Designing a minibinder against a GFA family protein

The target is a GFA family protein from Alphaproteobacteria, possibly a single domain of it: MIQASCHCGAVRMEIDQAPPQVTDCNCGLCHKLGVLWAYYQQPQVRMTGETVAYMQGDRTLTSHHCPTCGCTTHWQTLNPKSQRMAVNARLMPPELLAGMTVEKLDGAHDFEVLGHYAFGTLPTG

The starting minibinder has the sequence: QLAPERELEELQREMLRDPERRRHYRRFLRANEPSPDQSPAEIFDDFLDLQTDEYLRRQYSPEQVAELQRLMRRFRRARRELRRLQRQ

The two are predicted to dock like this:
Amino acid sequence: MIQASCHCGAVRMEIDQAPPQVTDCNCGLCHKLGVLWAYYQQPQVRMTGETVAYMQGDRTLTSHHCPTCGCTTHWQTLNPKSQRMAVNARLMPPELLAGMTVEKLDGAHDFEVLGHYAFGTLPTG
Amino acid sequence: QLAPERELEELQREMLRDPERRRHYRRFLRANEPSPDQSPAEIFDDFLDLQTDEYLRRQYSPEQVAELQRLMRRFRRARRELRRLQRQ
Repeated sequence: MIQASCHCGAVRMEIDQAPPQVTDCNCGLCHKLGVLWAYYQQPQVRMTGETVAYMQGDRTLTSHHCPTCGCTTHWQTLNPKSQRMAVNARLMPPELLAGMTVEKLDGAHDFEVLGHYAFGTLPTG
Repeated sequence: QLAPERELEELQREMLRDPERRRHYRRFLRANEPSPDQSPAEIFDDFLDLQTDEYLRRQYSPEQVAELQRLMRRFRRARRELRRLQRQ
């Protein structure tokens, strides 16, 4: 059981378990938000508090943020046949991210996985 | 392989030759994690629901929109035919 929240505390999430990895997507929106995504099915995440939804023009999903402090909280699919969602893992306790496997996703081009790295490590040449 | 099944595969491949549509489809798959019980044609048909007139007109020329809409109609027609044959 993991607790996550926005900075001001108005939006809170109770999450069944730690994610096995997080995703670093380089698409334009994700780059500007600076988020790492942890993927879940919606019933695994219990949320309280109000969020504001933003929908990109392709209408695939909505991303959400706290209206008070601006923290990105999650995204969820707009497909009624799916319960897939993702939590902004940076809202989880920081020690959870230490050494976490990070999937690098090329959302800027074709959504291929470019590789994996450990969170908090410096690139080596 | 039934003839409509081959046509569905060819139409999907044709529509995904466009890099922007291919990128959009991959984003859709990532955001939805389709059920293993869904056929490839069912999954692609769900994706085609996102190819709305409003979205297409922002992304493509009128000629490209008309061509895509024709391919989508052919895809859905072939899907109906395949389902009919599989019920026999």

No affinity measurements underlie what follows; every structure and outcome is a computed prediction.

1. The starting design is the first template, to be replaced whenever a mutant outranks it. This mutant has phenylalanine in place of Ala31, which rests against the target's Trp75 from the binder's second helix. It ranks worse and is set aside. The complex cannot be modelled reliably, perhaps because a ring does not fit where a methyl group sat.

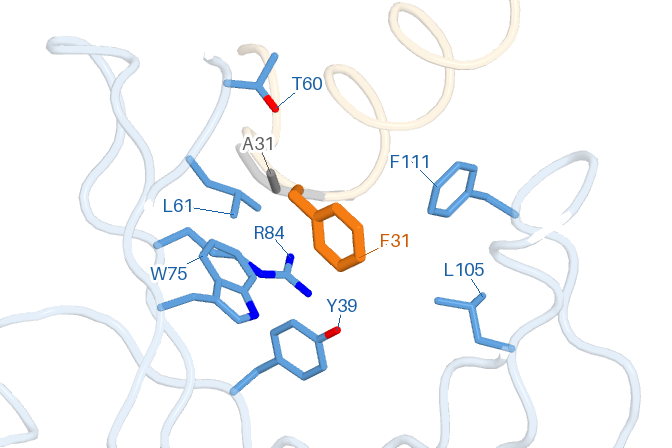
Phenylalanine in place of Ala31 near the target's Leu61 and Trp75, with the old side chain gray, the new one orange and target residues blue. Only one of the repeated predictions is pictured each time, with dashes for its possible hydrogen bonds; a bond that most other predictions lack is treated as absent in the text.

2. Asparagine goes in place of Arg58, a fourth-helix residue that only grazes the target's Gly57. The ranking is essentially unchanged, and the template stays. The asparagine makes no lasting contact, but there was apparently little to lose.

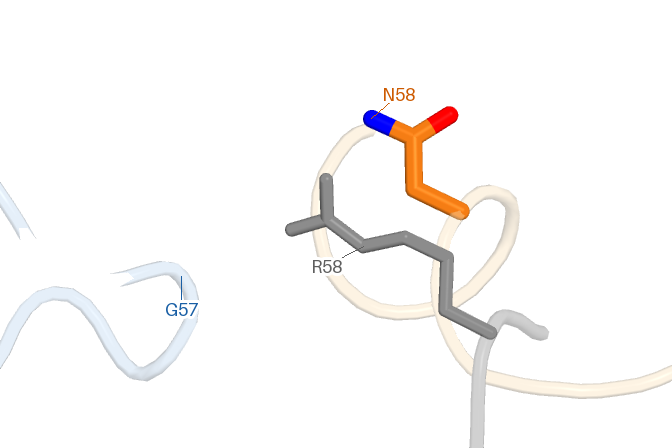
Asparagine in place of Arg58, with the target's Gly57.

3. This mutant carries serine in place of Asn32, whose side chain hydrogen-bonds to the target's Thr77 and Asn79 and whose backbone bonds to Ser82. It ranks far better and becomes the template. Serine keeps the bonds to Asn79 and Ser82, while the backbone of the binder's Ala31 takes over the bond to Thr77. The shorter side chain probably lets the helix settle against the target while still offering a polar group.

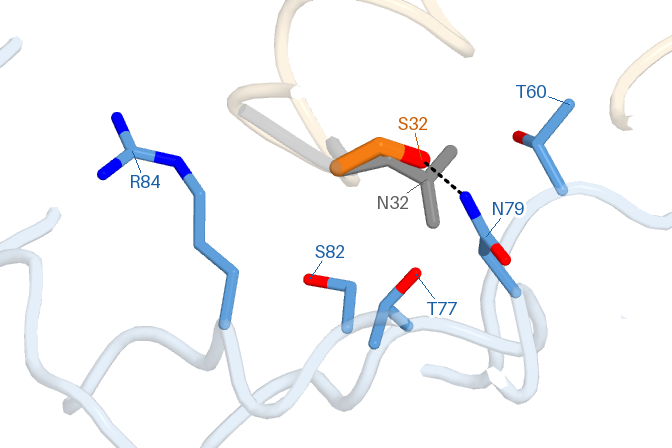
Serine in place of Asn32, beside the target's Thr77, Asn79 and Ser82.

4. Glutamate is put in place of Gln38, a loop residue that brushes the target's Lys81. The mutant ranks level with the template and is not kept. Glu38 does form a salt bridge with Lys81, but exposed charge pairs often gain little, since both partners already interact well with water.

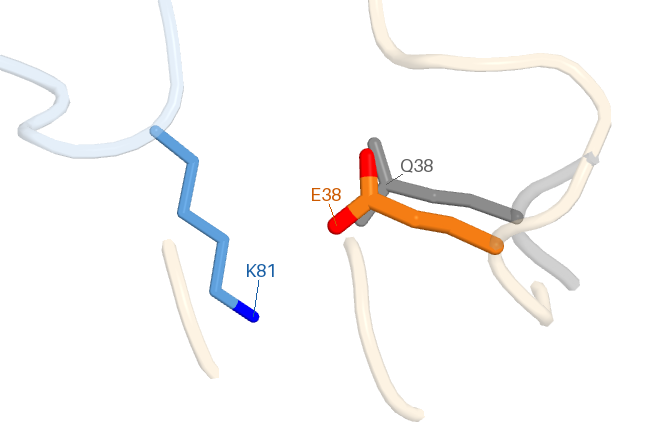
Glutamate in place of Gln38, with the target's Lys81.

5. Two substitutions come together: leucine in place of Arg26 and asparagine in place of Tyr55. Arg26 lies against the target's Asp110 and Phe111, bonds to the Asp110 backbone and pairs with Glu112; Tyr55 covers the target's Gly57 and Asp58. The mutant ranks better, and both substitutions enter the template. Leu26 keeps only the packing, which suits a nonpolar side chain beside Phe111. Asn55 bonds to the backbone of Gly57 and touches Arg59. The binder's third helix also engages, Phe47 meeting the target's Thr60 and Leu50 meeting Leu78 and, through its backbone, Arg59. Removing the tyrosine may allow this closer approach, though the credit cannot be divided between the substitutions.

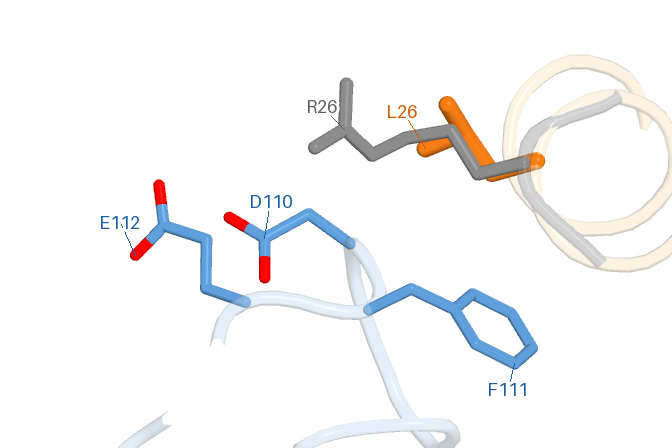
Leucine in place of Arg26, near the target's Asp110, Phe111 and Glu112.

6. Here the binder has glutamine in place of Ala31, which sits on the target's Trp75 and Thr77, and aspartate in place of Asn55, which bonds to the target's Gly57. The pair ranks worse and is dropped. Gln31 reaches Leu61 but loses the backbone bond to Thr77. Asp55 gains a salt bridge with Arg59 but, lacking an amide to donate a hydrogen bond, lets go of Gly57. Either loss could be responsible.

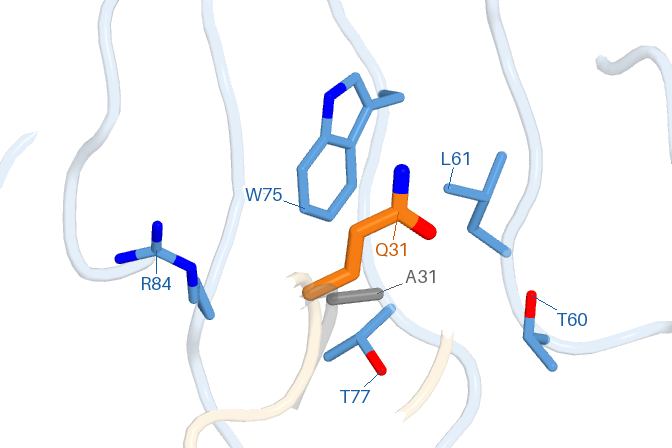
Glutamine in place of Ala31, near the target's Leu61, Trp75 and Thr77.

7. Arginine is introduced in place of Pro19, which makes no lasting contact with the target. The ranking hardly moves, so proline stays. The arginine finds no partner either.

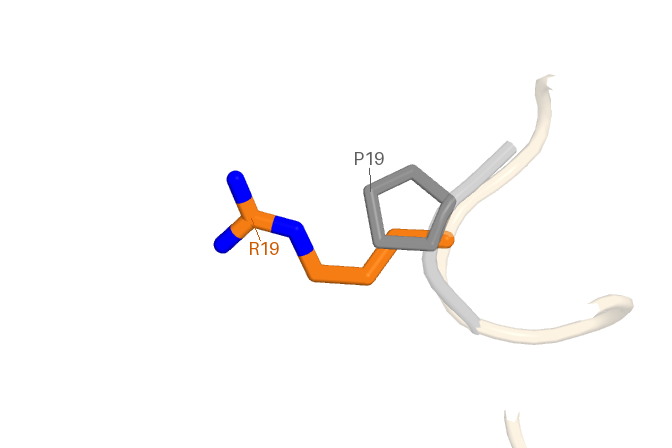
Arginine in place of Pro19, with no target residue close enough to draw.

8. This mutant has lysine in place of Arg23 and arginine in place of Asn55. Arg23 bonds to the backbone of the target's Gly107 and lies along Ala108, His109 and Phe111; Asn55 sits by the target's Gly57 and Arg59. It ranks worse and is discarded. Lys23 retains only His109, suggesting that positive charge alone cannot replace arginine's flat, hydrogen-bonding tip. Arg55 adds contacts with Asp58, but the binder's Phe47 and Leu50 lose their hold, so both substitutions are suspect.

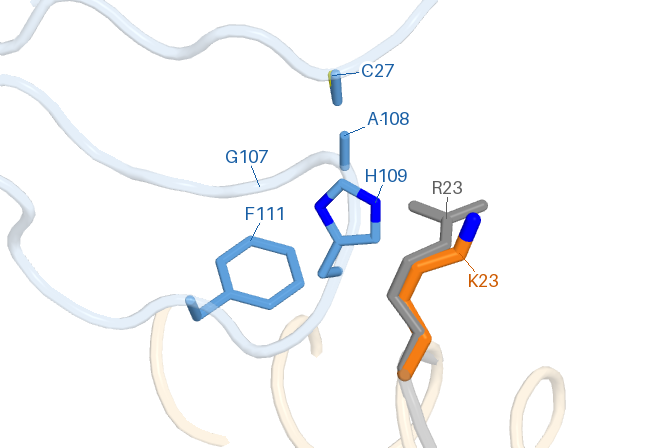
Lysine in place of Arg23, near the target's Gly107, His109 and Phe111.

9. Leucine in place of Glu33 is combined with methionine in place of Leu50. Glu33 forms a salt bridge with the target's Arg84, and Leu50 contacts the target's Arg59 and Leu78. The combination ranks worse than the template, which stands. Leu33 touches Arg84 but cannot balance its charge. Met50 spreads to Thr60 and Asn79 without the backbone bond to Arg59, and the binder's Phe47, Gln51 and Thr52 lose contacts. The cost may arise at either site.

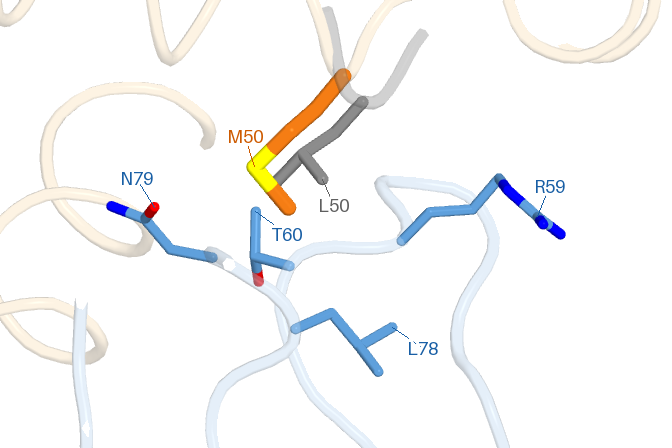
Methionine in place of Leu50, among the target's Arg59, Thr60, Leu78 and Asn79.

10. The substitutions are glutamine in place of Arg27 and leucine in place of Ala31. Arg27 bonds to the target's Gln56, pairs with Asp58 and lies against Leu61 and Phe111, while Ala31 contacts the target's Trp75 and Thr77. The mutant ranks far worse, and neither is kept. Gln27 bonds to Thr60 but gives up Gln56 and the salt bridge. Leu31 adds contact with Leu61 and loses the Thr77 bond. Lost charge pairing and crowding plausibly both contribute.

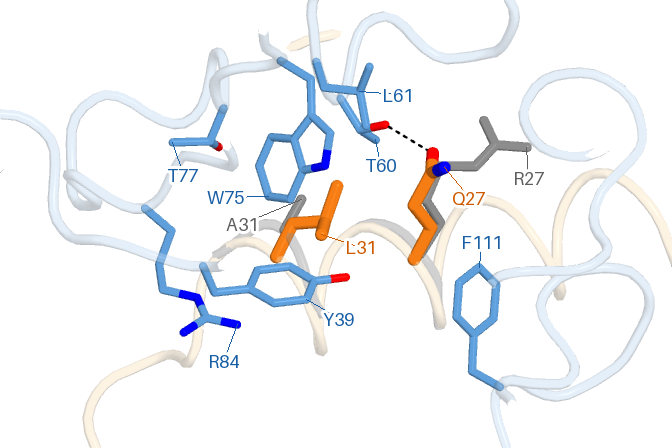
Leucine in place of Ala31 and glutamine in place of Arg27, near the target's Thr60, Leu61, Trp75 and Phe111.

11. Alanine goes in place of Arg23, which lies along the target's loop from Gly107 to Phe111, and methionine in place of Gln38, which skims the target's Lys81. This pair ranks far worse and is rejected. Ala23 scarcely reaches Phe111, Met38 has no stable contact, and the binder's Arg27 and Arg30 lose bonds to the target's Gln56 and Thr23. Since Gln38 did so little, removing the arginine is the likelier cause.

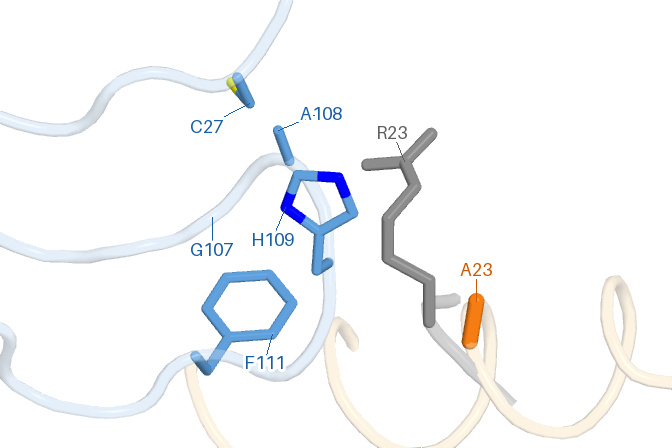
Alanine in place of Arg23, near the target's Gly107, His109 and Phe111.

12. Leucine in place of Ala31 is now paired with glutamate in place of Asn55. The old residues hydrogen-bond to the target's Thr77 and Gly57, respectively. Again the mutant ranks far worse, leaving the template intact. Both bonds vanish, and although the binder's Ser32 picks up Thr77, its Arg23 and Leu26 leave the target's Phe111. Such distant losses suggest that the whole second helix shifts, possibly pushed by the leucine.

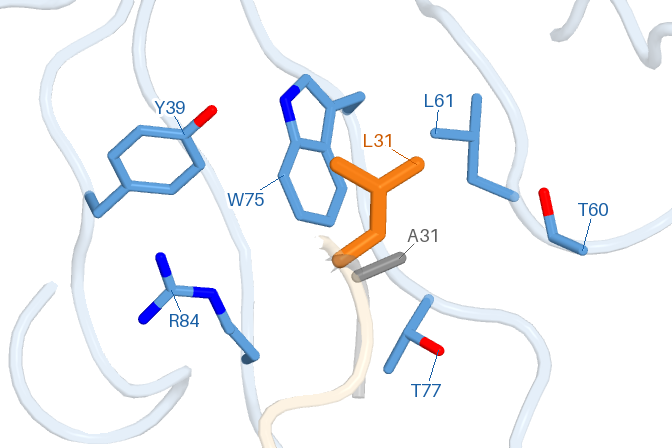
Leucine in place of Ala31, near the target's Leu61, Trp75 and Thr77.

13. This mutant carries glutamine in place of Leu50, which contacts the target's Leu78 and Arg59, and aspartate in place of Thr52, which also leans on Arg59. It ranks worse and goes no further. Gln50 trades nonpolar packing for a bond to the Leu78 backbone, and Asp52 makes no lasting contact despite the nearby positive charge. The binder's Phe28 and Phe47 both leave the target's Thr60, so the added polarity may loosen this patch.

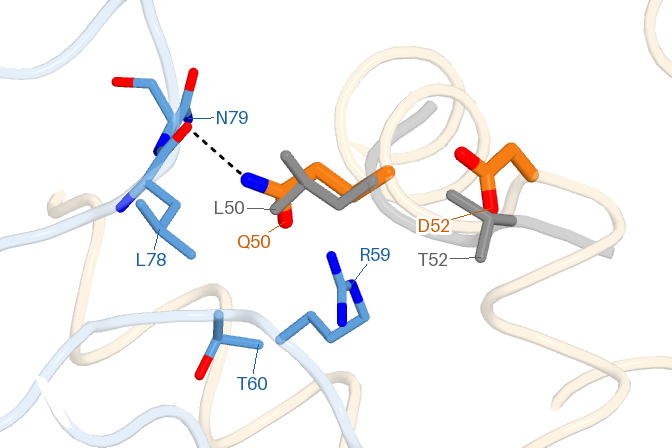
Glutamine in place of Leu50 and aspartate in place of Thr52, near the target's Arg59, Thr60 and Leu78.

14. Glutamate in place of Asp46, a salt-bridge partner of the target's Lys81, accompanies phenylalanine in place of Asn55, which bonds to the target's Gly57. The result ranks worse, so the template is retained. Glu46 bonds to Asn79 but loses the salt bridge. Phe55 covers Gly57, Asp58 and Arg59 without hydrogen bonding, and the binder's Phe47 and Leu50 disengage, as they did with arginine at 55. Bulk there may hold the third helix away, although the effect of Glu46 cannot be separated out.

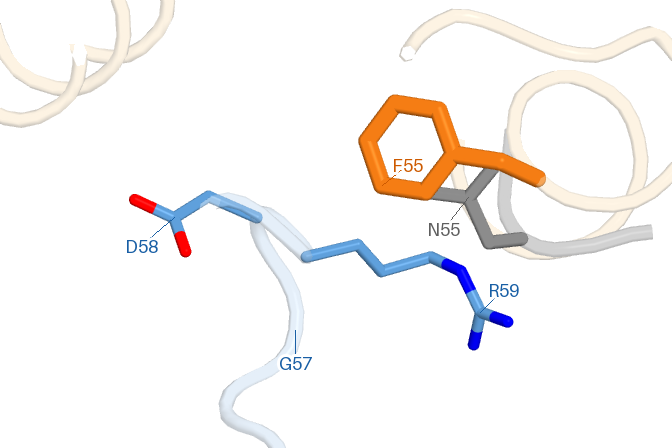
Phenylalanine in place of Asn55, beside the target's Gly57, Asp58 and Arg59.

15. The binder receives alanine in place of Glu81, in its fifth helix and out of contact with the target. The mutant ranks much like the template and is not adopted. Alanine likewise stays clear of the interface.

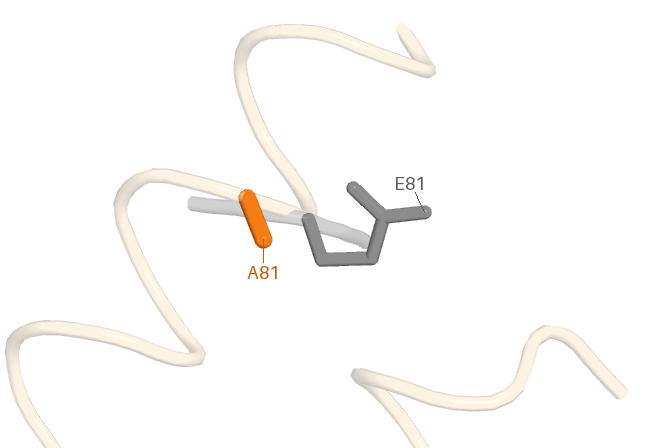
Alanine in place of Glu81, with no target residue close enough to draw.

16. Leucine is put in place of Arg23, which bonds to the target's Gly107, and lysine in place of Ser32, which bonds to the target's Asn79 and Ser82. The mutant ranks far worse and is set aside. No dependable arrangement of the complex emerges, so new contacts cannot be read. Leucine cannot supply arginine's hydrogen bond, and lysine may be too long for a site where serine outdid asparagine.

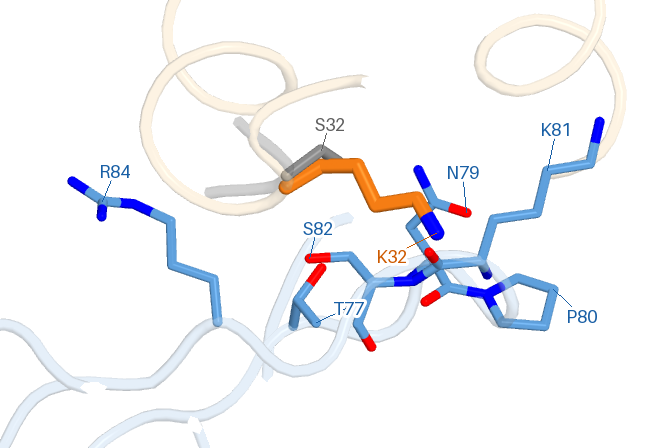
Lysine in place of Ser32, laid onto the template's pose near the target's Thr77, Asn79 and Ser82.

17. This mutant has tyrosine in place of Arg13, which has no lasting target contact, and glutamine in place of Ala31, which meets the target's Trp75 and Thr77. It ranks worse, and the template holds. Tyr13 stays off the target, while Gln31 again reaches Leu61 and loses its backbone bond to Thr77. The glutamine is probably responsible, as every mutant with a larger residue at 31 has fallen behind.

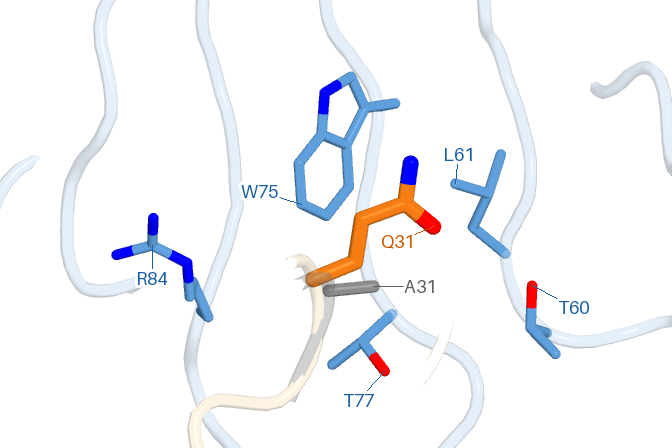
Glutamine in place of Ala31, beside the target's Leu61, Trp75 and Thr77.

18. Glutamate goes in place of Arg13, in the first helix and clear of the target. No real difference in rank results, and arginine is kept. Glu13 also touches nothing on the target. Tolerance of a reversed charge here supports blaming Gln31 in the preceding mutant.

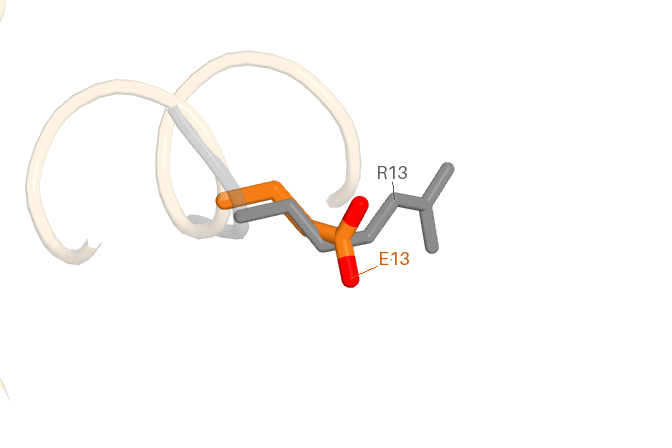
Glutamate in place of Arg13, with no target residue close enough to draw.

19. Phenylalanine is tried in place of Leu50, which rests on the target's Leu78 and bonds through its backbone to Arg59. The mutant ties roughly with the template and does not replace it. Phe50 touches Arg59, Thr60, Leu78 and Asn79, and the binder's Gln51 and Asn55 gain bonds to the target's Asp58. However, the binder's Arg27 loses its polar links to Gln56 and Asp58, and Phe47 leaves Thr60. Gains and losses appear to cancel.

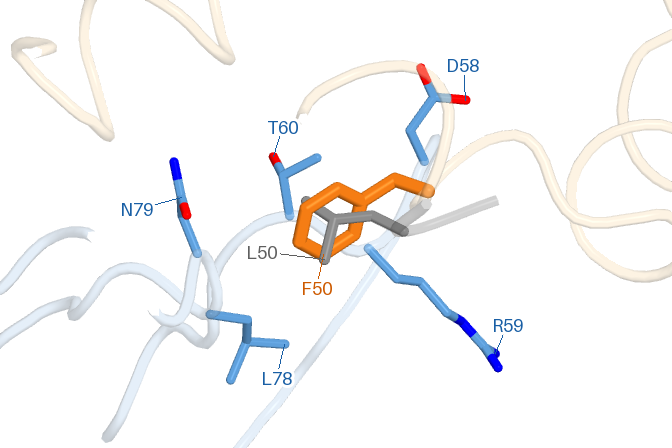
Phenylalanine in place of Leu50, among the target's Arg59, Thr60, Leu78 and Asn79.

The best design is mutant 5, with leucine in place of Arg26, serine in place of Asn32 and asparagine in place of Tyr55. It ranks far better than the start, and its interface is predicted with confidence. Its sequence is: QLAPERELEELQREMLRDPERRRHYLRFLRASEPSPDQSPAEIFDDFLDLQTDENLRRQYSPEQVAELQRLMRRFRRARRELRRLQRQ

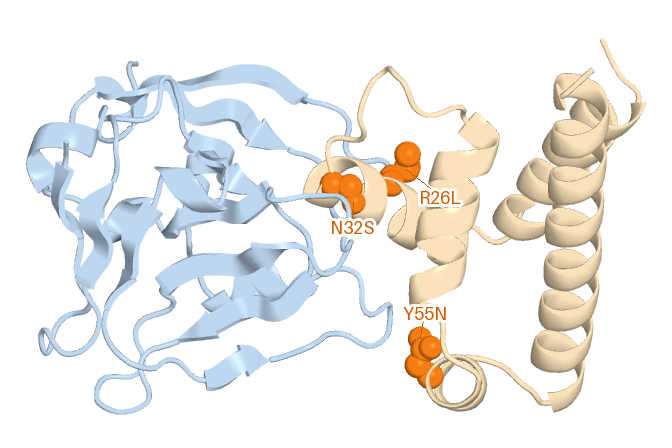
The final complex, with the target pale blue, the binder pale orange and the side chains that differ from the start as orange spheres.

The predictions favor a binder whose second helix carries the interface, with long side chains reaching outward and small ones where it lies close. Arginine suits position 23, against the target's Gly107 loop, and position 27, between Asp58 and Phe111, with leucine at 26 also meeting Phe111. The binder's Arg30, never varied, links the target's Thr23, Tyr39 and Glu103. The clearest preferences are for alanine at 31, against the target's Trp75 and Thr77, and a small polar serine at 32, beside Asn79 and Ser82.

Around this core, on evidence mostly from paired substitutions, the predictions favor acidic residues at 33 and 46 for the target's Arg84 and Lys81, leucine or phenylalanine at 50 for its Leu78, and a compact, neutral hydrogen-bond donor at 55 for its Gly57. They disfavor enlarging 31 or 32, removing Arg23, and putting bulk or charge at 55. An extra salt bridge at the rim and substitutions away from the interface bring no predicted gain.